# Side-chain substitutions in a minibinder for a bacterial SpoIIAA-like protein

Target, a bacterial SpoIIAA-like protein: MTDLKVIKTDWEPANRLIVTHISGDLDKEDVIRWEESLQAALDQVEDGGTFRIFVNLHGFTALNFDAHKHFRNIIPLTLAEYGWRVGYVAMFEEEASGLVLSSKRNIRCLAAAHCHQDETKIAKYESLYSSPNERFFTDPEMAEAWIRSIA

Starting design, an 87-residue minibinder: SRRERALRALRRLLERLSEEQAEVLLEFARIYHQGIMSPTEKALRRFFEENLGITSSDEEVRLIREALFEFYEEFIREVKRAIRERS

Modelled complex:
């Protein structure tokens, strides 16, 4: 069971919620498949619509450095296409200087919950980069409850 | 001290690296320091093998991980020094 990879992204139109989940020790090919699943779910959002997102990385590790490098840019670049600048992109100085916000199909991201098991890093991110509509959690149940509770 | 042991392990590693390999280590350290997750010992060992072409003992991996995680500024200074010395 601990070897099981999870790569899954779902769109819940009634809740305006994208739930994206990766878990396991993923290589670059796995991360690319995750990126594709995220794009596929976003394609289901209607033109002019809105969404909030639960980025559930609980249980995820990058198998190697190439996977990690590809992984780290997926959420920042993807959400930027929908007008959302993640709070932590400022840590990626080179990427931040090149980040372009746009309005793909006039769709807007309105909030993000991020989850990962790394307590030290998550505490740092929540302290420095959270906002009323963007939070960082170690507990996926708390992350889900929060993102579903905001109006 | 733990700091001295960790940094000594890093310096021994750096003696085994070319300028190009030390620059790859610098990139690795910066990217993981910035990121939402720290490298596991497994990830660091794999990085050594795949990106630096070296093998290290479990103790060396643990100490270098500790240097990166707890003594990041000193880690970066040591790597930059090694790069300058080889250039």
């Amino acid at each position: 069971m601990t070897d099981l990879k999870v790569i899954k992204t779902d769109w819940e139109p009634a809740n305006r919620l994208i739930v994206t989940h990766i878990s396991g020790d993923l290589d670059k090919e796995d991360v690319i498949r995750w990126e594709e699943s995220l794009q596929a779910a976003l394609d289901q959002v209607e033109d002019g619509g809105t969404f909030r997102i639960f980025v559930n990385l609980h249980g995820f590790t990058a198998l190697n450095f190439d996977a990690h490098k590809h992984f780290r840019n997926i959420i920042p670049l993807t959400l930027a296409e929908y007008g959302w600048r993640v709070g932590y992109v400022a840590m990626f100085e080179e990427e931040a200087s090149g980040l372009v916000l746009s309005s793909k199909r006039n769709i807007r991201c309105l909030a993000a919950a991020h989850c990962h098991q790394d307590e030290t890093k998550i505490a740092k991110y929540e302290s420095l980069y959270s906002s009323p509509n963007e939070r960082f959690f170690t507990d996926p149940e708390m992350a889900e409850a929060w993102i579903r509770s905001i109006a | 001290s733990r700091r001295e042991r960790a940094l000594r392990a890093l310096r021994r590693l750096l003696e085994r690296l070319s300028e190009e390999q030390a620059e790859v280590l610098l990139e690795f350290a910066r990217i993981y320091h910035q990121g939402i997750m720290s490298p596991t010992e497994k990830a660091l060992r794999r990085f050594f093998e795949e990106n630096l072409g070296i093998t290290s003992s479990d103790e060396e991996v643990r100490l270098i991980r500790e240097a990166l995680f707890e003594f990041y500024e000193e880690f970066i200074r040591e790597v930059k020094r090694a790069i300058r010395e080889r250039s």

The site on the target combined helices, strands and loops. Its Phe65, His68 and Arg72 faced helix 2 of the binder. The following binder loop set Ile36 against target Phe71, Ile122 and Tyr125, and Met37 against target Phe60, His68, Phe71 and His116, while target Asp118, Lys121 and Tyr125 supplied hydrogen bonds. Binder helix 3 lay beside target Asp25, Leu63, Asn64 and Phe65.

All structures and all gains or losses in binding described here were computed, and none was checked by experiment. Each variant was built on, and compared with, the best design up to that point, called the current lead.

## Tyrosine 32 to glutamate

Changing tyrosine 32 to glutamate, in helix 2, made the modelled interaction much weaker. The tyrosine had packed against target Phe65 and His68. Glutamate hydrogen-bonded to His68 and kept the backbone hydrogen bond to target Lys121, but lost Phe65. A carboxylate was probably a poor replacement for a ring in such aromatic surroundings.

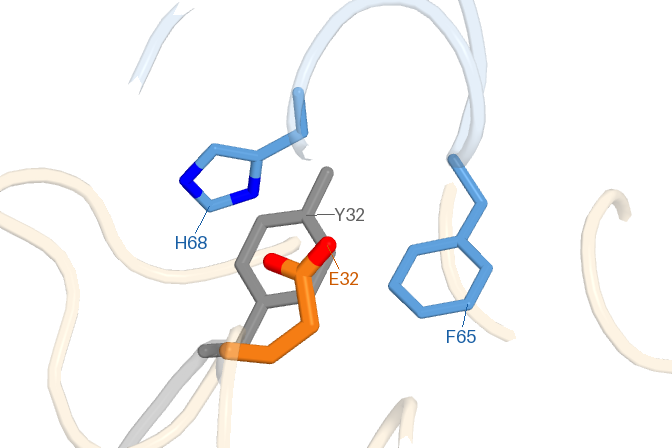
Tyrosine 32 (gray) and its glutamate replacement (orange) beside target Phe65 and His68 (blue). In every panel, a dashed line is a polar contact in that particular model; the text counts only contacts that most of the models share.

## Glutamate 66 to arginine

Substituting glutamate 66 to arginine, in helix 4, left the modelled interaction essentially unchanged. Neither side chain made lasting contact with the target, which may be why a charge reversal passed unnoticed despite small shifts at binder Met37 and Arg46.

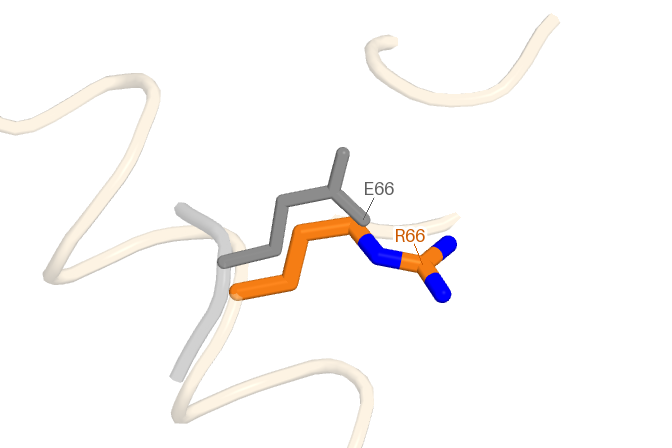
Glutamate 66 to arginine, with no target residue near enough to show.

## Arginine 46 to isoleucine

The variant carrying arginine 46 to isoleucine, in helix 3, outperformed the starting design in silico and became the current lead. Arginine had lain against target Leu63 and Asn64 and hydrogen-bonded to the Leu63 backbone. Isoleucine kept only the packing on Leu63. A compact hydrocarbon plausibly suited that leucine better than a long, flexible, charged chain, even at the price of a hydrogen bond.

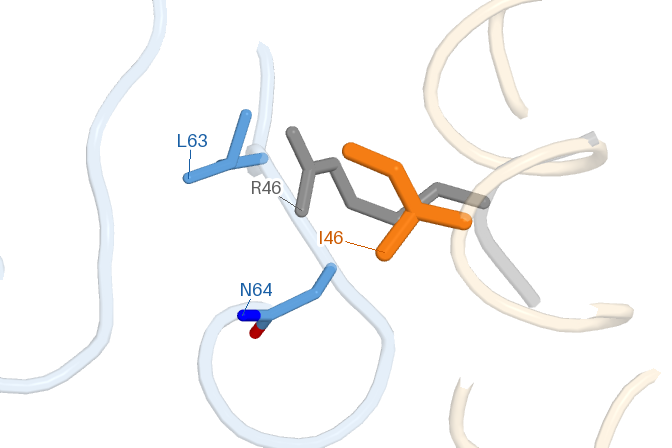
Arginine 46 to isoleucine, beside target Leu63 and Asn64.

## Isoleucine 31 to alanine

With isoleucine 31 changed to alanine in helix 2, the modelled interaction weakened sharply. Isoleucine had spanned target Phe65, Lys69 and Arg72. Alanine still touched Phe65 and Arg72 and gained a backbone hydrogen bond to target His68, but it lost Lys69, and binder Tyr32 slipped off Phe65. A methyl group seemed too small to fill this space.

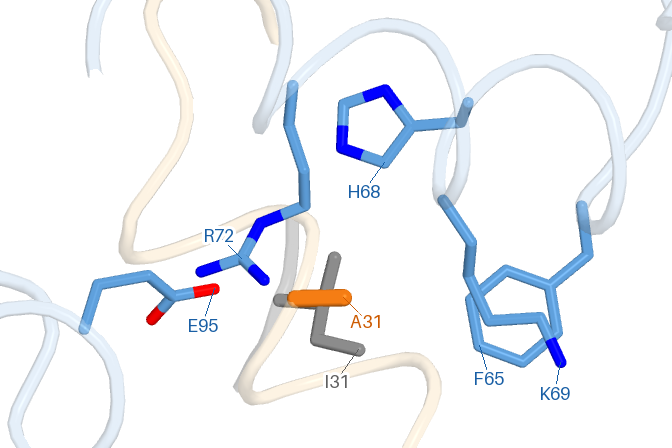
Isoleucine 31 to alanine, among target Phe65, His68, Lys69, Arg72 and Glu95.

## Glutamate 50 to aspartate

Shortening glutamate 50 to aspartate, in helix 3, made no appreciable difference in silico. Glutamate had only grazed target Asn64, and aspartate had no stable partner, so there was apparently little to lose.

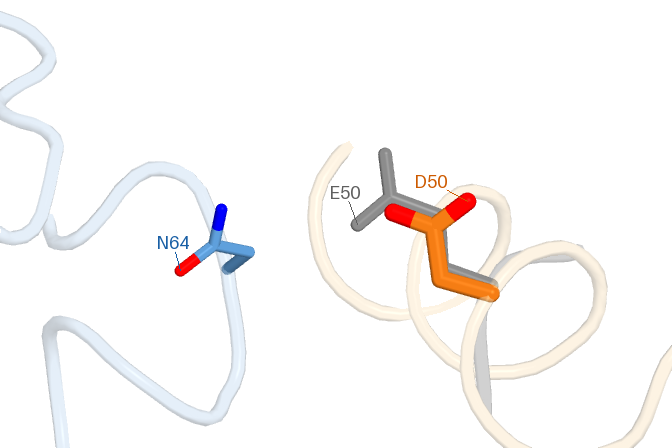
Glutamate 50 to aspartate, near target Asn64.

## Isoleucine 36 to valine

The loop substitution isoleucine 36 to valine underperformed the current lead in silico. Valine retained the packing on target Phe71, Ile122 and Tyr125 and the backbone hydrogen bond to Tyr125, and also touched target His116. The contacts alone did not explain the decline, although a side chain one carbon shorter may have filled the hydrophobic pocket less snugly.

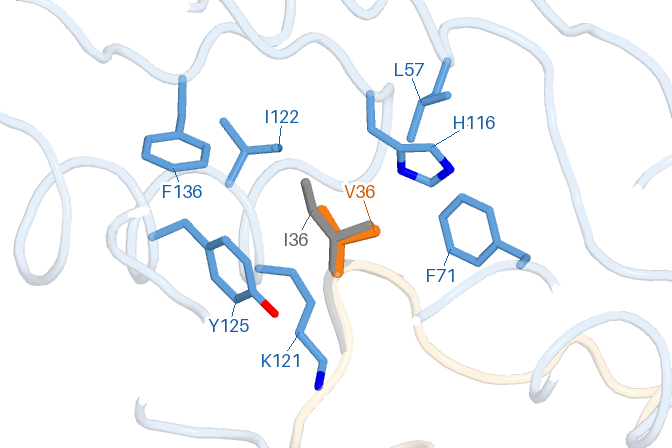
Isoleucine 36 to valine, with nearby target residues including Phe71, His116, Ile122 and Tyr125.

## Alanine 43 to phenylalanine

Enlarging alanine 43 to phenylalanine, in helix 3, gave a far weaker modelled interaction. Alanine had just brushed target Ala62 and Leu63, whereas the ring pressed on both, and on Asn64 and Phe65. Some contacts appeared elsewhere, but binder Ile36 lost target Phe71 and binder Ile46 lost Leu63. The ring probably acted as a wedge, making contacts of its own while displacing more useful ones.

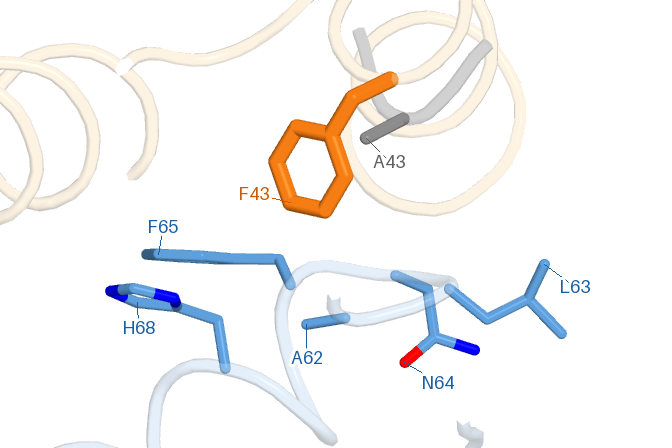
Alanine 43 to phenylalanine, beside target Ala62, Leu63, Asn64, Phe65 and His68.

## Phenylalanine 47 to histidine

In silico, phenylalanine 47 to histidine, also in helix 3, performed on a par with the current lead. The phenyl ring had rested on target Phe65. The smaller, more polar histidine scarcely reached it, and binder Glu27 lost touch with it too. These contacts with Phe65 therefore appeared dispensable.

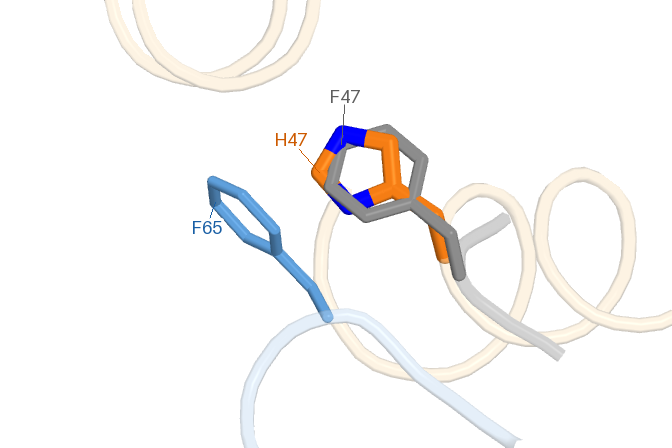
Phenylalanine 47 to histidine, beside target Phe65.

## Phenylalanine 69 to tyrosine

The modelled interaction held level when phenylalanine 69, in helix 4, was changed to tyrosine. In the current lead the phenylalanine had no persistent target contact. Tyrosine packed on target Thr120 and hydrogen-bonded to both Thr120 and Asp118, but binder Ser38 gave up its side-chain bond to Asp118. The gain and loss may have cancelled.

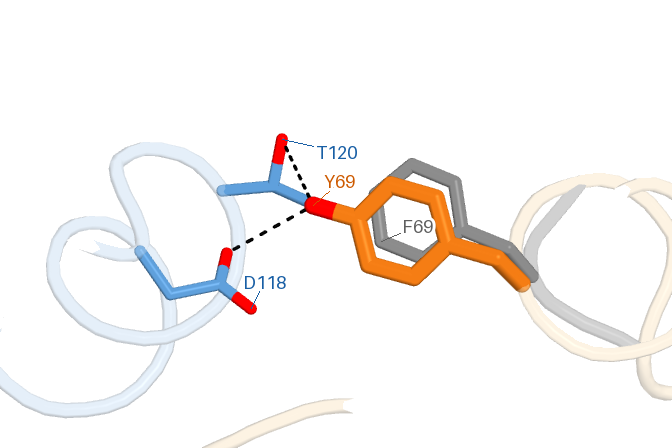
Phenylalanine 69 to tyrosine, near target Asp118 and Thr120.

## Isoleucine 31 to phenylalanine

The variant with isoleucine 31 to phenylalanine underperformed by a wide margin in silico. The ring kept target Phe65, Lys69 and Arg72 and added His68. However, binder Tyr32 lost its packing on Phe65 while gaining a hydrogen bond to His68, and binder Ile36 lost target Phe71. Taken with the alanine variant, this suggested a space that accepted neither much less nor much more than isoleucine.

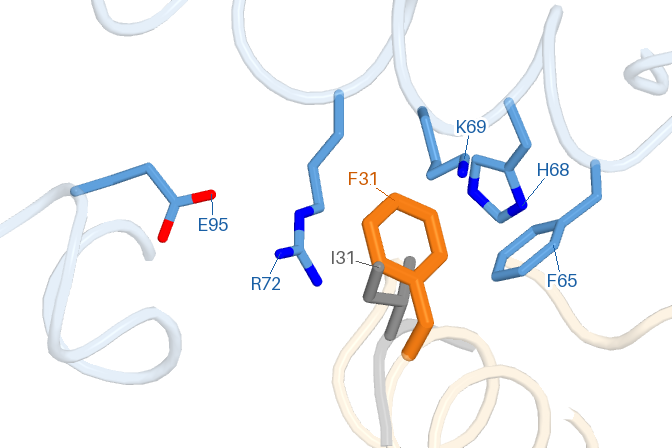
Isoleucine 31 to phenylalanine, among target Phe65, His68, Lys69, Arg72 and Glu95.

## Phenylalanine 28 to valine

Changing phenylalanine 28 to valine, in helix 2, strengthened the modelled interaction, and this variant, still carrying Ile46, became the current lead. Both side chains packed on target Phe65, so the differences lay elsewhere. Binder Tyr32 gained a hydrogen bond to the Phe65 backbone, Ile36 reached target Phe136, and binder Phe69 met target Lys121. Binder Glu27 and Phe47 left Phe65, and Ile31 left target Lys69. The smaller residue may have let helix 2 and the loop settle more favorably into the site.

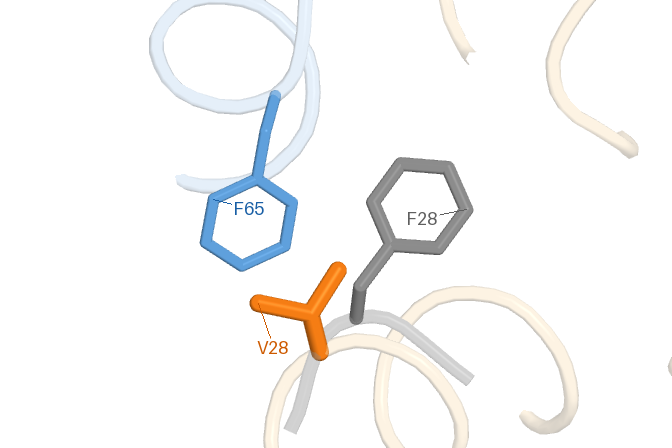
Phenylalanine 28 to valine, beside target Phe65.

## Isoleucine 31 to proline

A much weaker modelled interaction followed the substitution of isoleucine 31 to proline. Both residues packed on target Phe65 and Arg72, so the contacts offered no explanation. Proline lacks the amide hydrogen used in helical hydrogen bonding, and it may have strained helix 2 as well as filling the space differently.

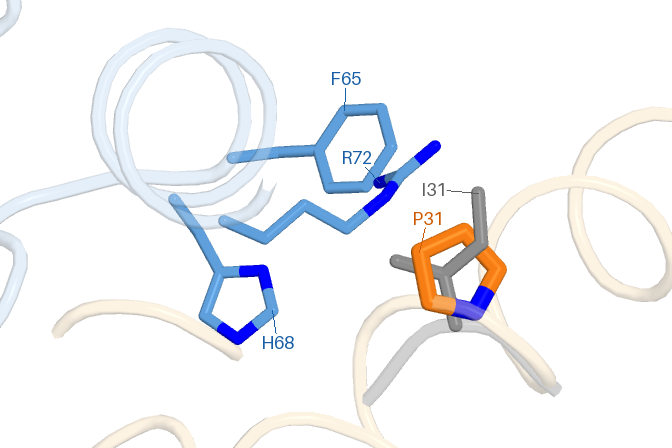
Isoleucine 31 to proline, beside target Phe65, His68 and Arg72.

## Histidine 33 to glutamine

Histidine 33 to glutamine, in helix 2, neither strengthened nor weakened the modelled interaction appreciably. Both residues hydrogen-bonded to target Lys121 through their backbone, a contact that presumably depended little on the side chain.

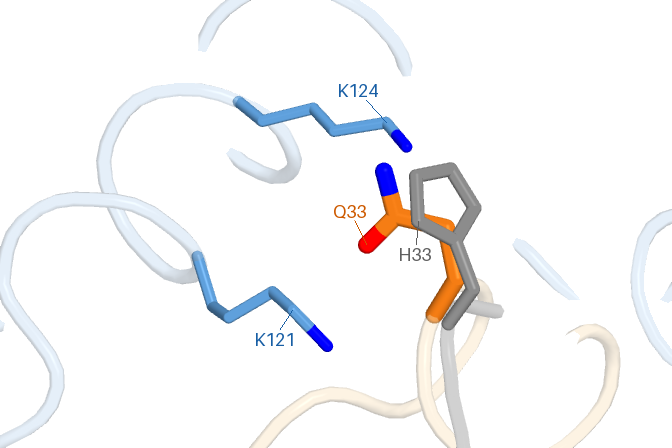
Histidine 33 to glutamine, near target Lys121 and Lys124.

## Isoleucine 36 to valine alongside Val28

Introduced into the Val28 lead, isoleucine 36 to valine again underperformed in silico. Isoleucine now touched target Phe71, Ile122, Tyr125 and Phe136. Valine kept Phe71 and Tyr125, including the backbone hydrogen bond, but lost Ile122 and Phe136. This supported the inference that the pocket needed the full reach of isoleucine.

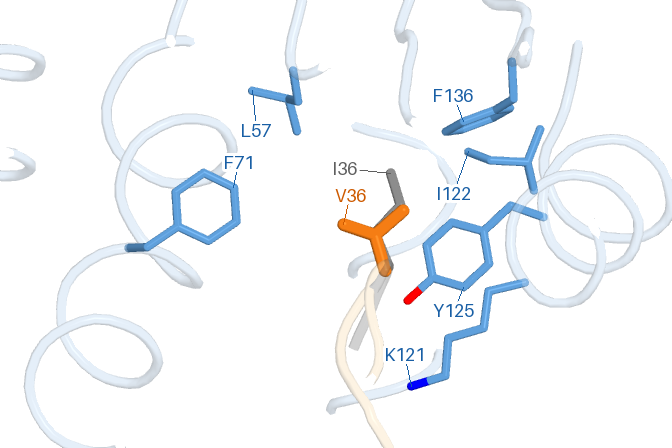
Isoleucine 36 to valine, with nearby target residues including Phe71, Ile122, Tyr125 and Phe136.

## Tyrosine 32 to glutamate alongside Val28

In the same background, tyrosine 32 to glutamate greatly weakened the modelled interaction. Tyrosine had packed on target Phe65 and His68 and bonded to the Phe65 backbone, with its own backbone bonded to target Lys121. The glutamate variant could not be placed on the target with confidence, so its contacts were uncertain. Both results pointed to the tyrosine as an anchor.

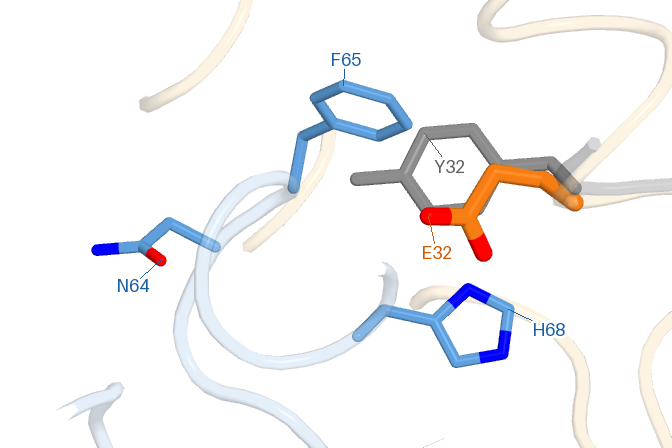
Tyrosine 32 to glutamate, beside target Asn64, Phe65 and His68.

## Glycine 35 to serine

The loop substitution glycine 35 to serine roughly matched the current lead in silico. Serine kept glycine's backbone hydrogen bond to target Lys121, added another to Tyr125, and packed and hydrogen-bonded against target His68. Meanwhile binder Gln34 lost its bonds to target Met91 and Tyr125, and binder Arg30 formed a salt bridge with target Glu95 but approached the like charge of Arg72. The polar network seemed to have been rearranged without net benefit.

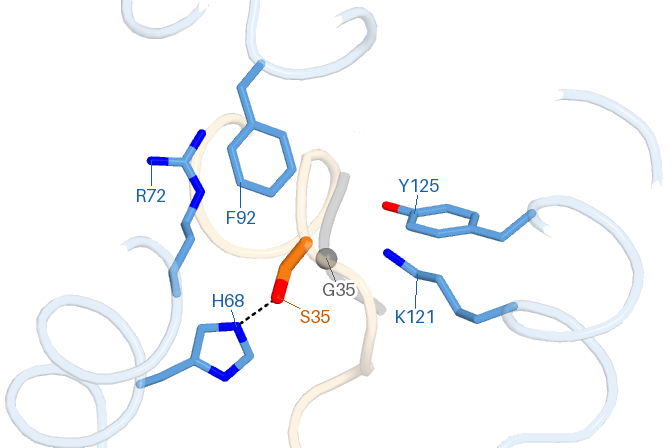
Glycine 35 to serine, among target His68, Arg72, Phe92, Lys121 and Tyr125.

## Valine 28 to tyrosine

When valine 28 was changed to tyrosine, the modelled interaction became weaker. Tyrosine also packed on target Phe65, but the shifts seen with valine partly reversed. Binder Glu27 and Ile31 regained their earlier contacts, while Tyr32 lost its bond to the Phe65 backbone and binder Phe69 left target Lys121. Binder Lys42 also lost target Leu63. Since valine outperformed both aromatic residues in silico, bulk here probably hindered the seating of the helix.

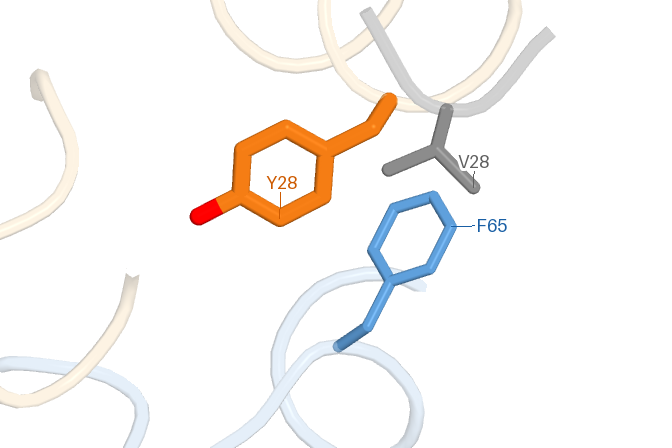
Valine 28 to tyrosine, beside target Phe65.

## Serine 38 to glutamate

Serine 38 to glutamate, in the loop, underperformed the current lead in silico. Serine had hydrogen-bonded to target Asp118 through both backbone and side chain. Glutamate kept the backbone bond and packed on target Lys121, but placed its negative charge close to that of Asp118. Exchanging a hydrogen bond for repulsion was the likely cost.

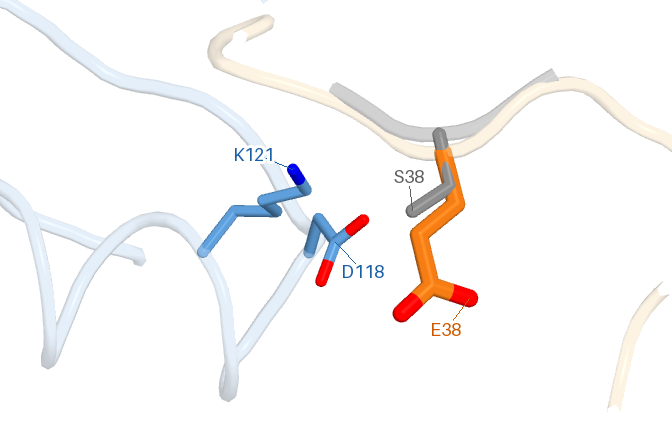
Serine 38 to glutamate, beside target Asp118 and Lys121.

## Isoleucine 46 to tryptophan

Replacing isoleucine 46 with tryptophan weakened the modelled interaction. The indole lay against target Asn64 and gave up the packing on Leu63. Arginine had also extended to Asn64, so both results were consistent with a preference for a compact hydrophobic group centered on the leucine.

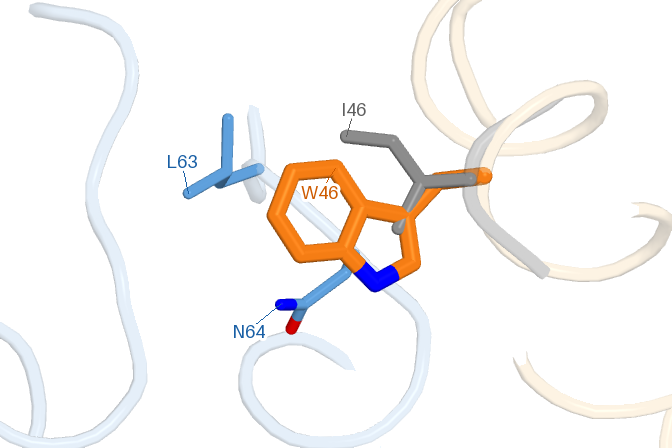
Isoleucine 46 to tryptophan, beside target Leu63 and Asn64.

## The resulting design

The best design carried arginine 46 to isoleucine and phenylalanine 28 to valine. It far outperformed the starting design in silico, and its interface was predicted with confidence.

Final design: SRRERALRALRRLLERLSEEQAEVLLEVARIYHQGIMSPTEKALRIFFEENLGITSSDEEVRLIREALFEFYEEFIREVKRAIRERS

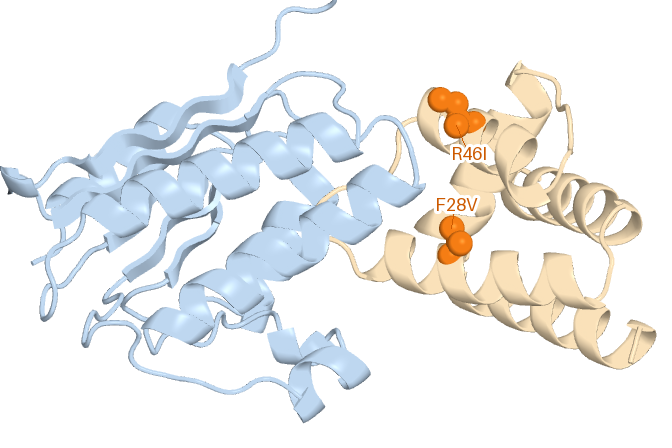
The final complex, with the target in pale blue, the binder in pale orange and the side chains that differ from the start as orange spheres.

## What this target wants from a binder

The predictions favored an interface carried by helix 2 and the following loop. Binder position 31 called for isoleucine against target Phe65 and Arg72, position 32 for tyrosine against Phe65 and His68, and position 36 for isoleucine in the pocket of target Phe71, Ile122, Tyr125 and Phe136. Position 38 suited a small hydrogen-bond donor facing target Asp118. Binder Gln34, Met37 and Lys42, the last paired with target Asp25, also made contacts but were never varied.

Around this core, the models preferred modest hydrophobic side chains: valine at 28 against target Phe65, alanine at 43, and isoleucine at 46 against target Leu63. Positions 33, 35, 47, 50, 66 and 69 tolerated the substitutions tried without predicted gain. The predictions argued against the large rings tried at 28, 31, 43 and 46, shorter side chains at 31 and 36, proline at 31, and glutamate at 32 or 38. Added contacts were no guarantee of a stronger modelled interaction, particularly when they displaced the core packing.